Side-chain replacements in a minibinder against a GAF domain-containing protein

The target was a GAF domain-containing protein from Alphaproteobacteria.

Target sequence: MSAILEFLEFIEQPGNQSVRDLLDRVLMKAREMTGAEAGSIFIVRKSGRQDWLVANSIQNDKIKLSKADFRIPIVSTSIAGYVASTAETVLIDDLYAIPKNVSFDFDQSFDKATGYRSRSMLAFPLTNFQKKVIGVVQLINRRKGNRVSPVAFEDKQADLILPFN

Starting binder sequence: MSKFKKYLRNRKIFKIAKKRLRKKYGLDEEEDQAIEVLIMWLLMIFLNPSFSDLVFIFSGGKRRRIKR

Predicted structure:
């Protein structure tokens, strides 16, 4: 009973003024469950002849973020695009050490612009009942205890947060 | 509580939550789909439920680990 009440209170919190506020709370919950220092939720949106990943929530414990909607084309050469196009969950131990034989690469532009260091990542699709990918979630830099450096995400954390995939 | 009773309860809770959120927010099509998936995910987490008949039957997709 208390778990049901907590769930209903979570989704209907009075401070939620928009869908973005709800998505921010969802992302924060995912980060809490996995220990992720940062993360993002992308929603697939159709625009013209192409589908895009539009960032509806971006959070980082170390970097103050503006609320700008930026978008990424769905192409297999980016991590988020790969996840969206394949519906595969990806765990990356170190974003700066992706082997050359992997088809996607890490876009360093955020790190270069902010001085942040994105090391580990867990990226997974949001898949509807028809098995269509409708979003992508990225969790970045798992923290364990008071360690200075982030650690890799574990397989069991991916198991806990992939209800459709 | 039996797995079937938990399923019926959770399905009912999911429908209520979805209806309330659609009423509270003016969702476009993409937002509605994303919220529906995320509500199901949250329900699984908060209730630790046996949602196996609707969600878990179709979950278990491919996973890839990229090592150094």
């Amino acid at each position: 009973m208390s778990a049901i009440l907590e769930f209903l209170e979570f989704i209907e919190q009075p401070g939620n003024q928009s869908v973005r506020d709800l998505l921010d709370r969802v992302l924060m919950k995912a980060r809490e469950m996995t220990g992720a220092e940062a993360g993002s939720i992308f929603i697939v949106r159709k625009s013209g002849r192409q589908d895009w990943l539009v960032a509806n929530s971006i959070q980082n414990d170390k970097i103050k973020l503006s609320k700008a909607d930026f978008r990424i084309p769905i192409v297999s050469t980016s991590i988020a695009g790969y996840v969206a196009s394949t519906a595969e969950t990806v765990l990356i131990d170190d974003l700066y050490a992706i082997p050359k034989n992997v088809s996607f690469d890490f876009d360093q532009s955020f790190d270069k612009a902010t001085g942040y260091r994105s090391r580990s990542m867990l990226a997974f699709p949001l898949t509807n009942f028809q098995k269509k990918v409708i979003g992508v979630v990225q969790l970045i830099n798992r923290r364990k205890g008071n360690r200075v450096s982030p650690v890799a995400f574990e397989d069991k954390q991916a198991d806990l947060i992939l209800p459709f995939n | 509580m039996s797995k079937f009773k938990k399923y019926l309860r959770n399905r009912k809770i999911f429908k209520i939550a979805k209806k309330r959120l659609r009423k509270k927010y003016g969702l476009d099509e993409e937002e509605d789909q994303a919220i529906e998936v995320l509500i199901m995910w949250l329900l699984m987490i908060f209730l630790n439920p046996s949602f196996s008949d609707l969600v878990f039957i179709f979950s278990g997709g491919k996973r890839r680990r990229i090592k150094r």

All structures described here were computational models, and the binding outcomes were predicted from them rather than measured.

(1) Lys24Tyr + Arg64Phe replaced two binder residues: Lys24, hydrogen-bonded to the backbone of target Gln13 and Asn16, and Arg64, hydrogen-bonded to target Tyr82. In a word, the prediction was worse, and the starting design remained the current lead. Tyr24 turned to target Glu12, while Phe64 lay against target Tyr82, Val90, Val102 and Phe104. The added packing may not have repaid the lost hydrogen bonds, although the two replacements could not be judged separately.

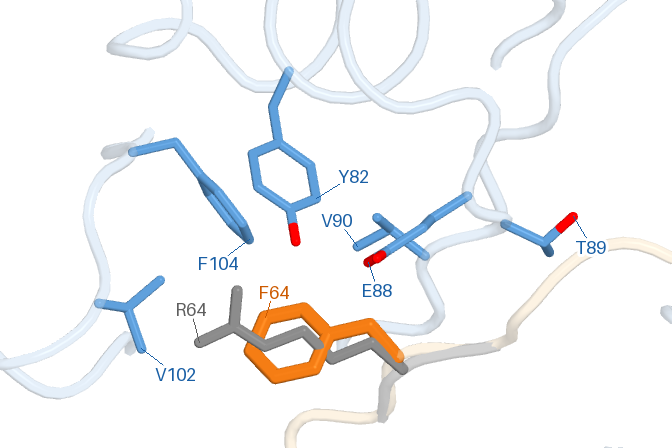
Arg64Phe near target Tyr82, Val90, Val102 and Phe104, with the old side chain gray, the new one orange and target residues blue. Dashes in these pictures mark polar contacts in a single prediction; the discussion ignores those that don't recur across predictions.

(2) Leu47Tyr altered a residue of the binder's second helix that rested on target Ala3 and Ile4. The predicted interaction with the target suffered, and the variant was dropped. Tyr47 touched the same residues, but binder Ile35 and Leu38 lost contact with target Leu23 and Val26, respectively. The larger ring may have disturbed the seating of the helix.

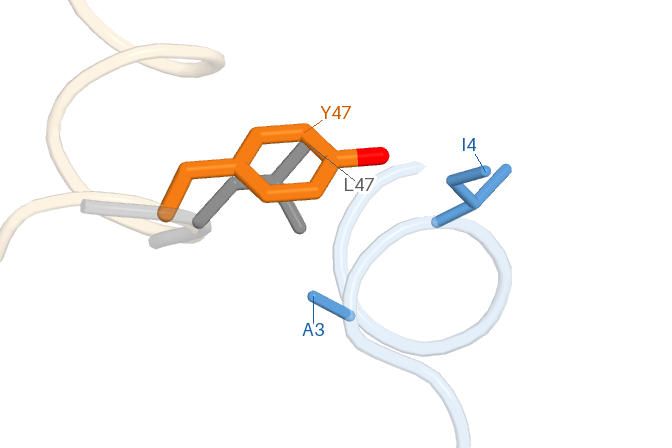
Leu47Tyr beside target Ala3 and Ile4.

(3) Glu36Asp + Arg65Lys changed binder Glu36, which had no persistent target contact, and Arg65, which lay on target Leu91, formed salt bridges with Asp93 and Asp155, and hydrogen-bonded to the Phe153 backbone. With both replacements, the complex was expected to be more stable, and this variant became the current lead. Asp36 still had no steady partner, and Lys65 retained only the Asp155 salt bridge. Binder Ile39 gained packing on target Ile11, but other contacts disappeared, leaving no clear explanation for the improvement.

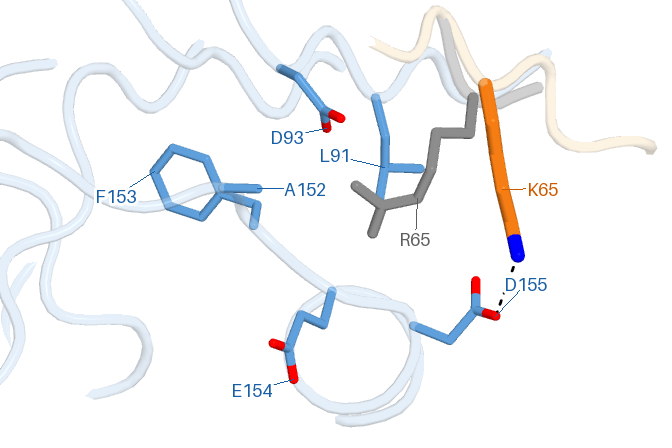
Arg65Lys near target Leu91, Asp93, Phe153 and Asp155.

(4) Leu38Met concerned a residue of the binder's second helix that sat against target Val26 and Leu126. Predicted binding showed a loss relative to the current lead, which was retained. Met38 kept target Val26 but exchanged Leu126 for Leu23 and Ile41. A flexible, unbranched chain may have fitted this hydrophobic surface less snugly than leucine.

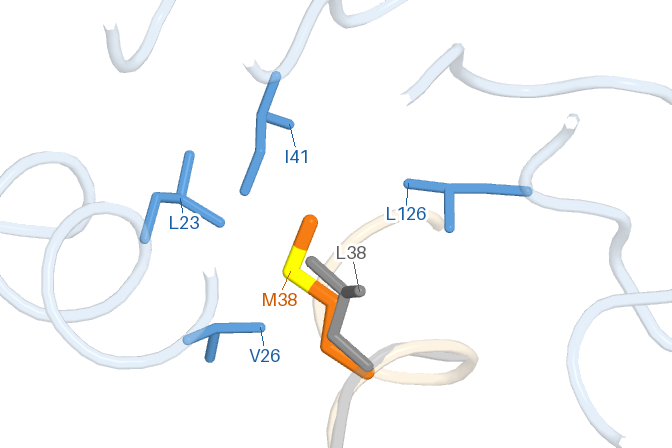
Leu38Met among target Leu23, Val26, Ile41 and Leu126.

(5) Leu47Ala shortened the binder side chain covering target Ala3 and Ile4. Modelled binding was greatly diminished, and Leu47 was kept. Ala47 only grazed target Ala3 and no longer reached Ile4. Together with the tyrosine result, this suggested that the site needed nonpolar bulk of about leucine's size and shape.

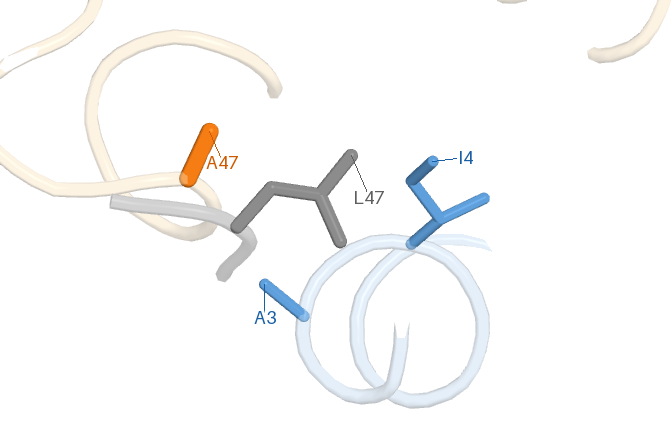
Leu47Ala beside target Ala3 and Ile4.

(6) Leu47Phe + Arg64Lys changed the same binder leucine, on target Ala3 and Ile4, along with Arg64, which hydrogen-bonded to target Tyr82 and lay against it and Phe104. The prediction, put briefly, was much worse, and neither replacement was kept. Phe47 additionally reached target Phe7, while binder Leu38 lost target Val26 and Leu126. Lys64 preserved the packing but not the Tyr82 hydrogen bond. An aromatic ring at 47 may again have unsettled the helix, though the lysine could also have contributed.

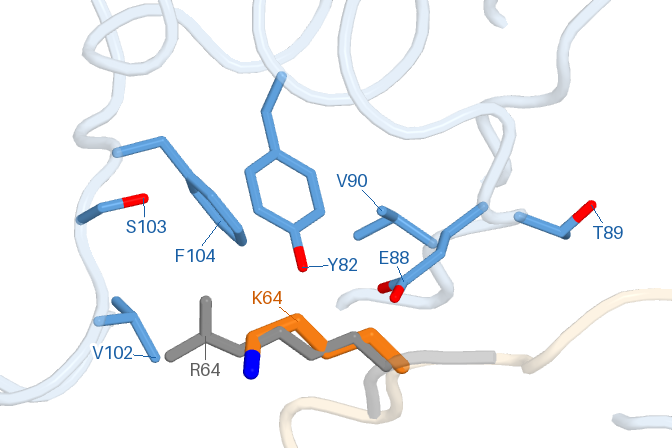
Arg64Lys near target Tyr82, Val90 and Phe104.

(7) Glu31Ile + Phe56Asp replaced binder Glu31, a salt-bridge partner of target Arg45, and Phe56, a third-helix residue without a lasting target contact. The computed interaction suffered severely, so the current lead stood. The variant could not be placed reliably on the target, and no new contacts could be assigned. Loss of the charge pair was one plausible cause; disturbance of the binder's own fold by aspartate, which is poorly suited to helices, was another.

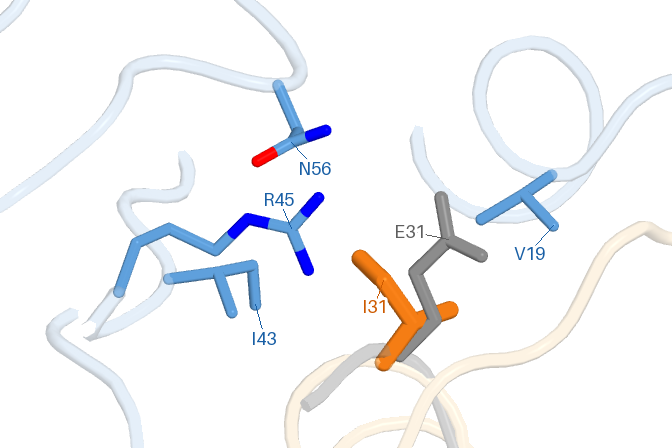
Glu31Ile near target Val19, Ile43 and Arg45.

(8) Ile13Val + Arg20Leu affected the binder's first helix, where Ile13 touched target Ile4 and Phe7, and Arg20 formed a salt bridge with target Glu12. Given these replacements, the complex was predicted to be about as stable as before, and the current lead was unchanged. Val13 kept both partners, and Leu20 rested against target Glu12 without pairing with its charge. That salt bridge therefore appeared dispensable, unless the valine offset its loss.

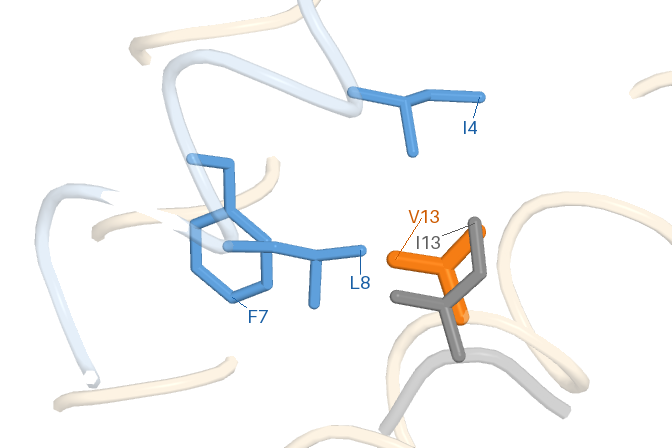
Ile13Val beside target Ile4, Phe7 and Leu8.

(9) Glu30Gln neutralized a residue early in the binder's second helix that lay against target Arg45 and formed a salt bridge with it. The predicted result was a loss of binding relative to the current lead, and Glu30 stayed. Gln30 merely brushed target Ile43, Val44 and Arg45. Because glutamine is nearly the same size as glutamate, the negative charge was probably what mattered.

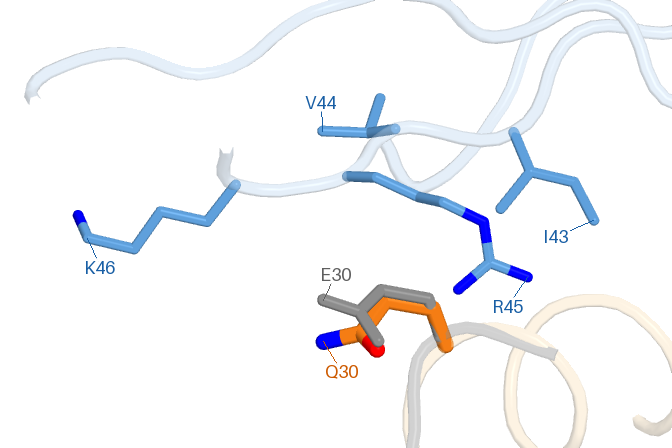
Glu30Gln near target Ile43, Val44 and Arg45.

(10) Trp41Phe reduced a ring in the middle of the binder's second helix that contacted target Val26, Lys29, Ala30, Met33 and Ile161. Predicted binding was enhanced, and the variant became the current lead. The binder shifted, and Phe41 settled among target Val26, Ala30, Ile41, Phe124, Leu126 and Val137. Binder Tyr7, Arg11 and Phe14 also gained packing on target Phe129, while the salt bridge from binder Asp28 to target Arg45 was lost. The smaller, wholly nonpolar ring apparently fitted a pocket between the target's helix and strands that tryptophan had not entered.

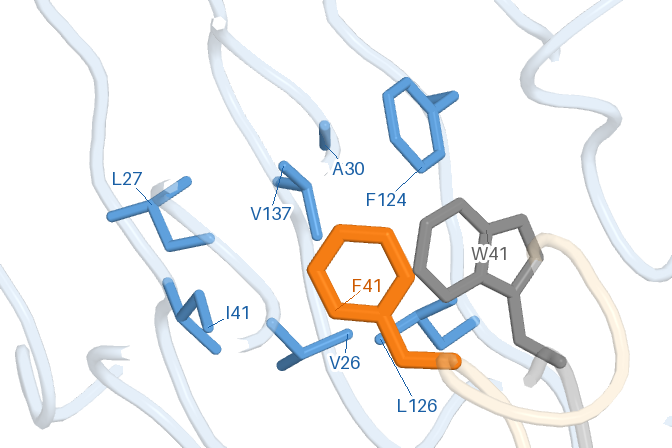
Trp41Phe, with the old binder laid onto the new pose, among target Val26, Ala30, Ile41, Phe124, Leu126 and Val137.

(11) Ala34Gly + Arg68Lys changed binder Ala34, in light contact with target Val19, Leu23, Ile43 and Arg45, and the terminal Arg68, whose backbone hydrogen-bonded to target Asp93. In short, the prediction was far worse, and the variant was discarded. The binder moved again, leaving Gly34 just within reach of target Ile134 and Lys68 against target Asp94. Binder Tyr7 and Arg11 lost their packing on target Phe129. Glycine may have loosened the second helix, but its effect was not isolated.

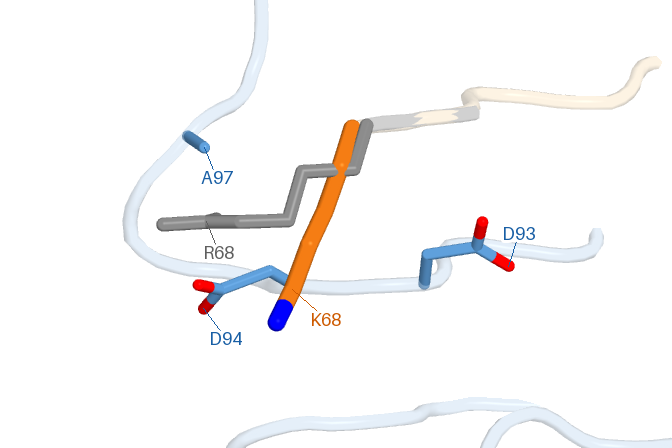
Arg68Lys near target Asp93, Asp94 and Ala97.

(12) Leu42Tyr + Arg64Leu replaced binder Leu42, which lay on target Phe7, Phe10 and Val26, and Arg64, hydrogen-bonded to target Tyr82. The modelled interaction benefited, and this variant became the current lead. Tyr42 kept the same largely aromatic surroundings. Leu64 packed against target Tyr82, Val90 and Phe104 and preserved the backbone pairing with Thr89 and Leu91. Both side chains plausibly suited these nonpolar patches, but neither could be credited alone, especially as Phe64 had made similar contacts in an unfavorable variant.

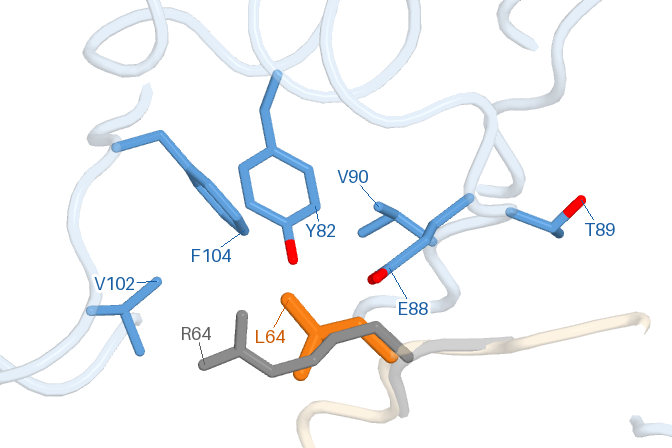
Arg64Leu near target Tyr82, Val90 and Phe104.

(13) Lys67Arg altered a residue in the binder's tail that had only marginal contact with target Asp93. With arginine there, the complex was expected to be about as stable as before, and the replacement was not adopted. Arg67 formed salt bridges with target Asp93 and Glu154 and a hydrogen bond to the Phe153 backbone. These bonds may have only repaid the cost of ordering a flexible side chain and removing its water.

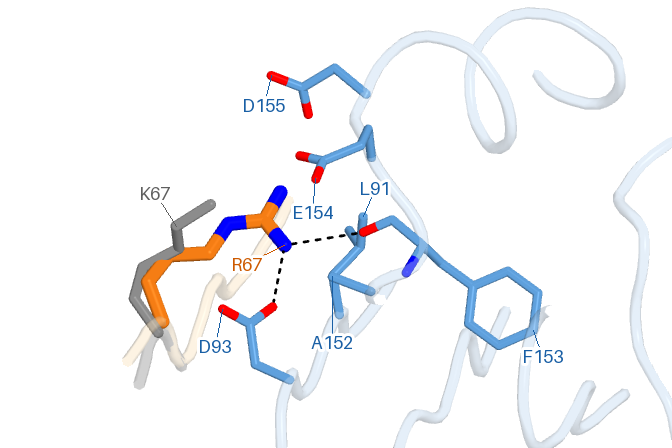
Lys67Arg near target Asp93, Phe153 and Glu154.

(14) Phe56Lys introduced a charge into the binder's third helix, where Phe56 now skimmed target Phe164 and Asn165. Predicted binding was roughly at parity with the current lead, which remained in place. Lys56 found no steady partner, and binder Arg63 lost its salt bridges to target Asp155 and Asp159. Neither the ring nor those charge pairs seemed essential in this design.

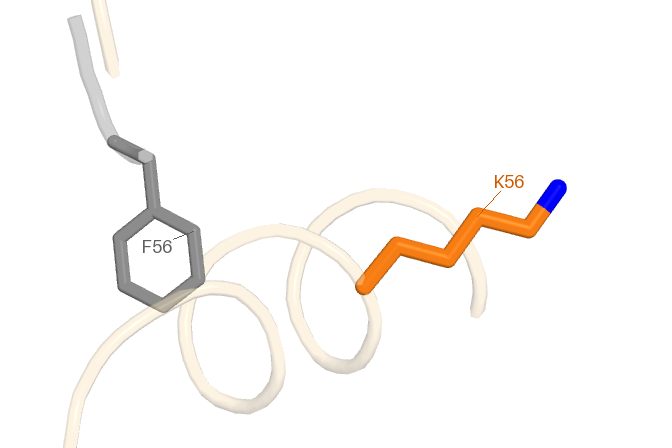
Phe56Lys, with the old binder laid onto the new pose and no target residue close enough to be drawn.

(15) Leu38Ala + Met40Leu changed binder Leu38, by now resting on target Val19, Leu22 and Leu23, and Met40, on target Phe129 and Ile134. Computed binding was diminished, and neither replacement was retained. Ala38 reached only target Leu23, whereas Leu40 kept both partners and added Asn128. Lost hydrophobic packing at 38 was the likelier cause, although it was not tested alone.

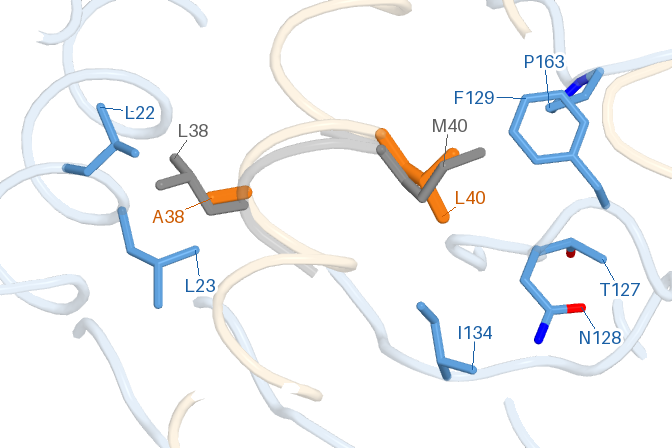
Met40Leu and Leu38Ala near target Leu22, Leu23, Asn128, Phe129 and Ile134.

(16) Phe46Trp + Pro49Ile replaced binder Phe46, which lay against target Val26 and Lys29, and Pro49, which hardly reached target Leu160 from the start of the third helix. The one-word prediction was worse, and the current lead was kept. Neither new residue held a steady target contact. Tryptophan may have been too large for the site, or removing proline may have altered the turn between the helices.

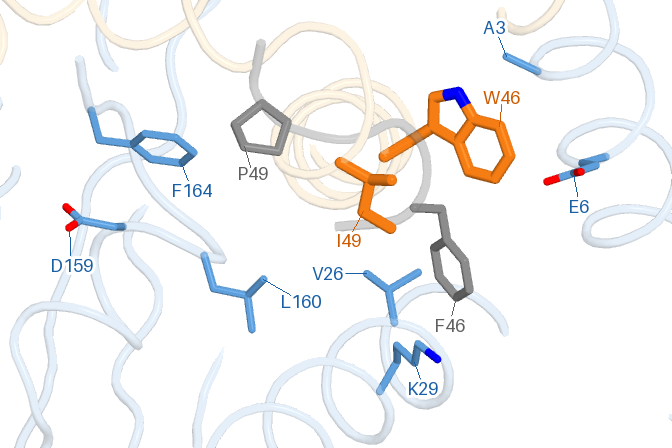
Phe46Trp and Pro49Ile near target Val26, Lys29 and Leu160.

(17) Lys24Gly + Tyr25Glu altered the end of the binder's first helix, where Lys24 formed a salt bridge with target Glu12 and Tyr25 covered target Gln17, Ser18, Val19 and Leu22. The predicted interaction suffered greatly, and the variant was set aside. No dependable binding arrangement emerged. Removing a charge pair while placing an acid against nonpolar residues could account for this, as could destabilization of the helix by glycine.

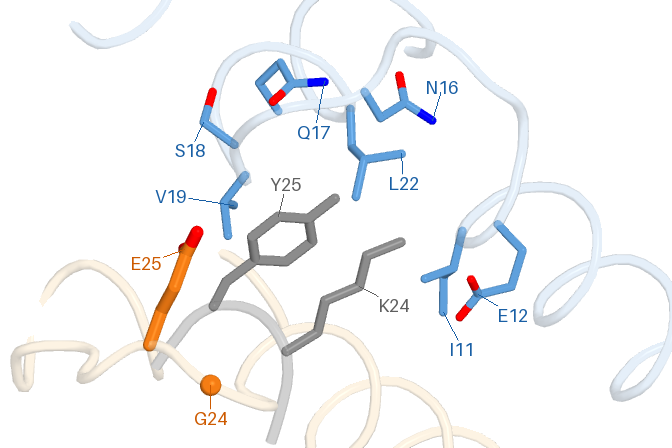
Tyr25Glu and Lys24Gly, with the variant laid onto the earlier design's pose, near target Glu12, Gln17, Ser18, Val19 and Leu22.

(18) Ser52Asp + Lys67Arg changed binder Ser52, which touched target Phe164, and Lys67, at the fringe of target Asp93. With this pair, the modelled complex was about as stable as before, and the current lead was retained. Asp52 had no persistent contact, and Arg67 again paired with target Asp93 and Glu154. Since Lys67Arg alone had been neutral, the serine contact probably contributed little.

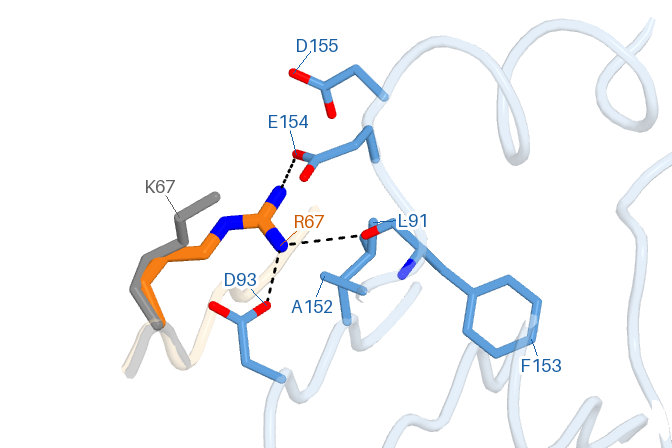
Lys67Arg near target Asp93, Phe153 and Glu154.

The best design overall was variant 12, carrying Glu36Asp + Trp41Phe + Leu42Tyr + Arg64Leu + Arg65Lys. It was predicted to bind far better than the starting design, and its interface was modelled with confidence.

Final binder sequence: MSKFKKYLRNRKIFKIAKKRLRKKYGLDEEEDQAIDVLIMFYLMIFLNPSFSDLVFIFSGGKRLKIKR

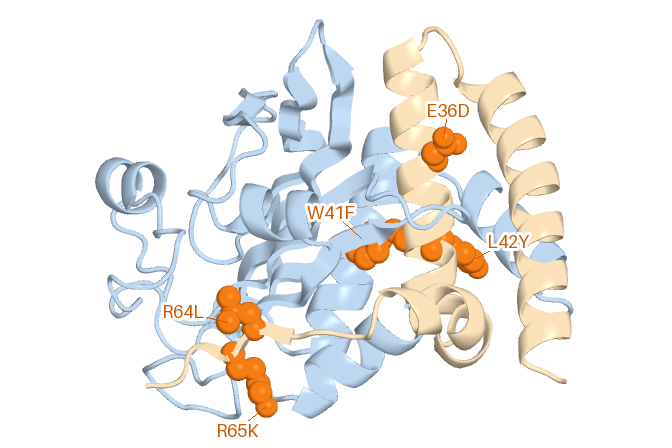
The final complex, with the target pale blue, the binder pale orange and side chains differing from the start shown as orange spheres.

The predictions favored a binder whose second helix presented closely fitted hydrophobic side chains. Phenylalanine was preferred to tryptophan at binder position 41, in the pocket lined by target Val26, Phe124, Leu126 and Val137. Leucine was preferred at 38, against target Val19, Leu22 and Leu23, and at 47, beside target Ala3. A negative charge was favored at 30, opposite target Arg45. Support for binder Tyr42, against target Phe7 and Phe10, and Leu64, on the strand paired with target Thr89 and Leu91, came only from their joint introduction, as did support for Asp36 and Lys65. Paired replacements likewise suggested preserving binder Lys24, Tyr25, Glu31, Ala34 and Phe46.

The predictions argued against shrinking or enlarging the binder's leucine at 47 and, less directly, against glycine in its interface helices. Binder positions 13, 20, 52, 56 and 67 tolerated some change, and added salt bridges from the tail brought no predicted gain.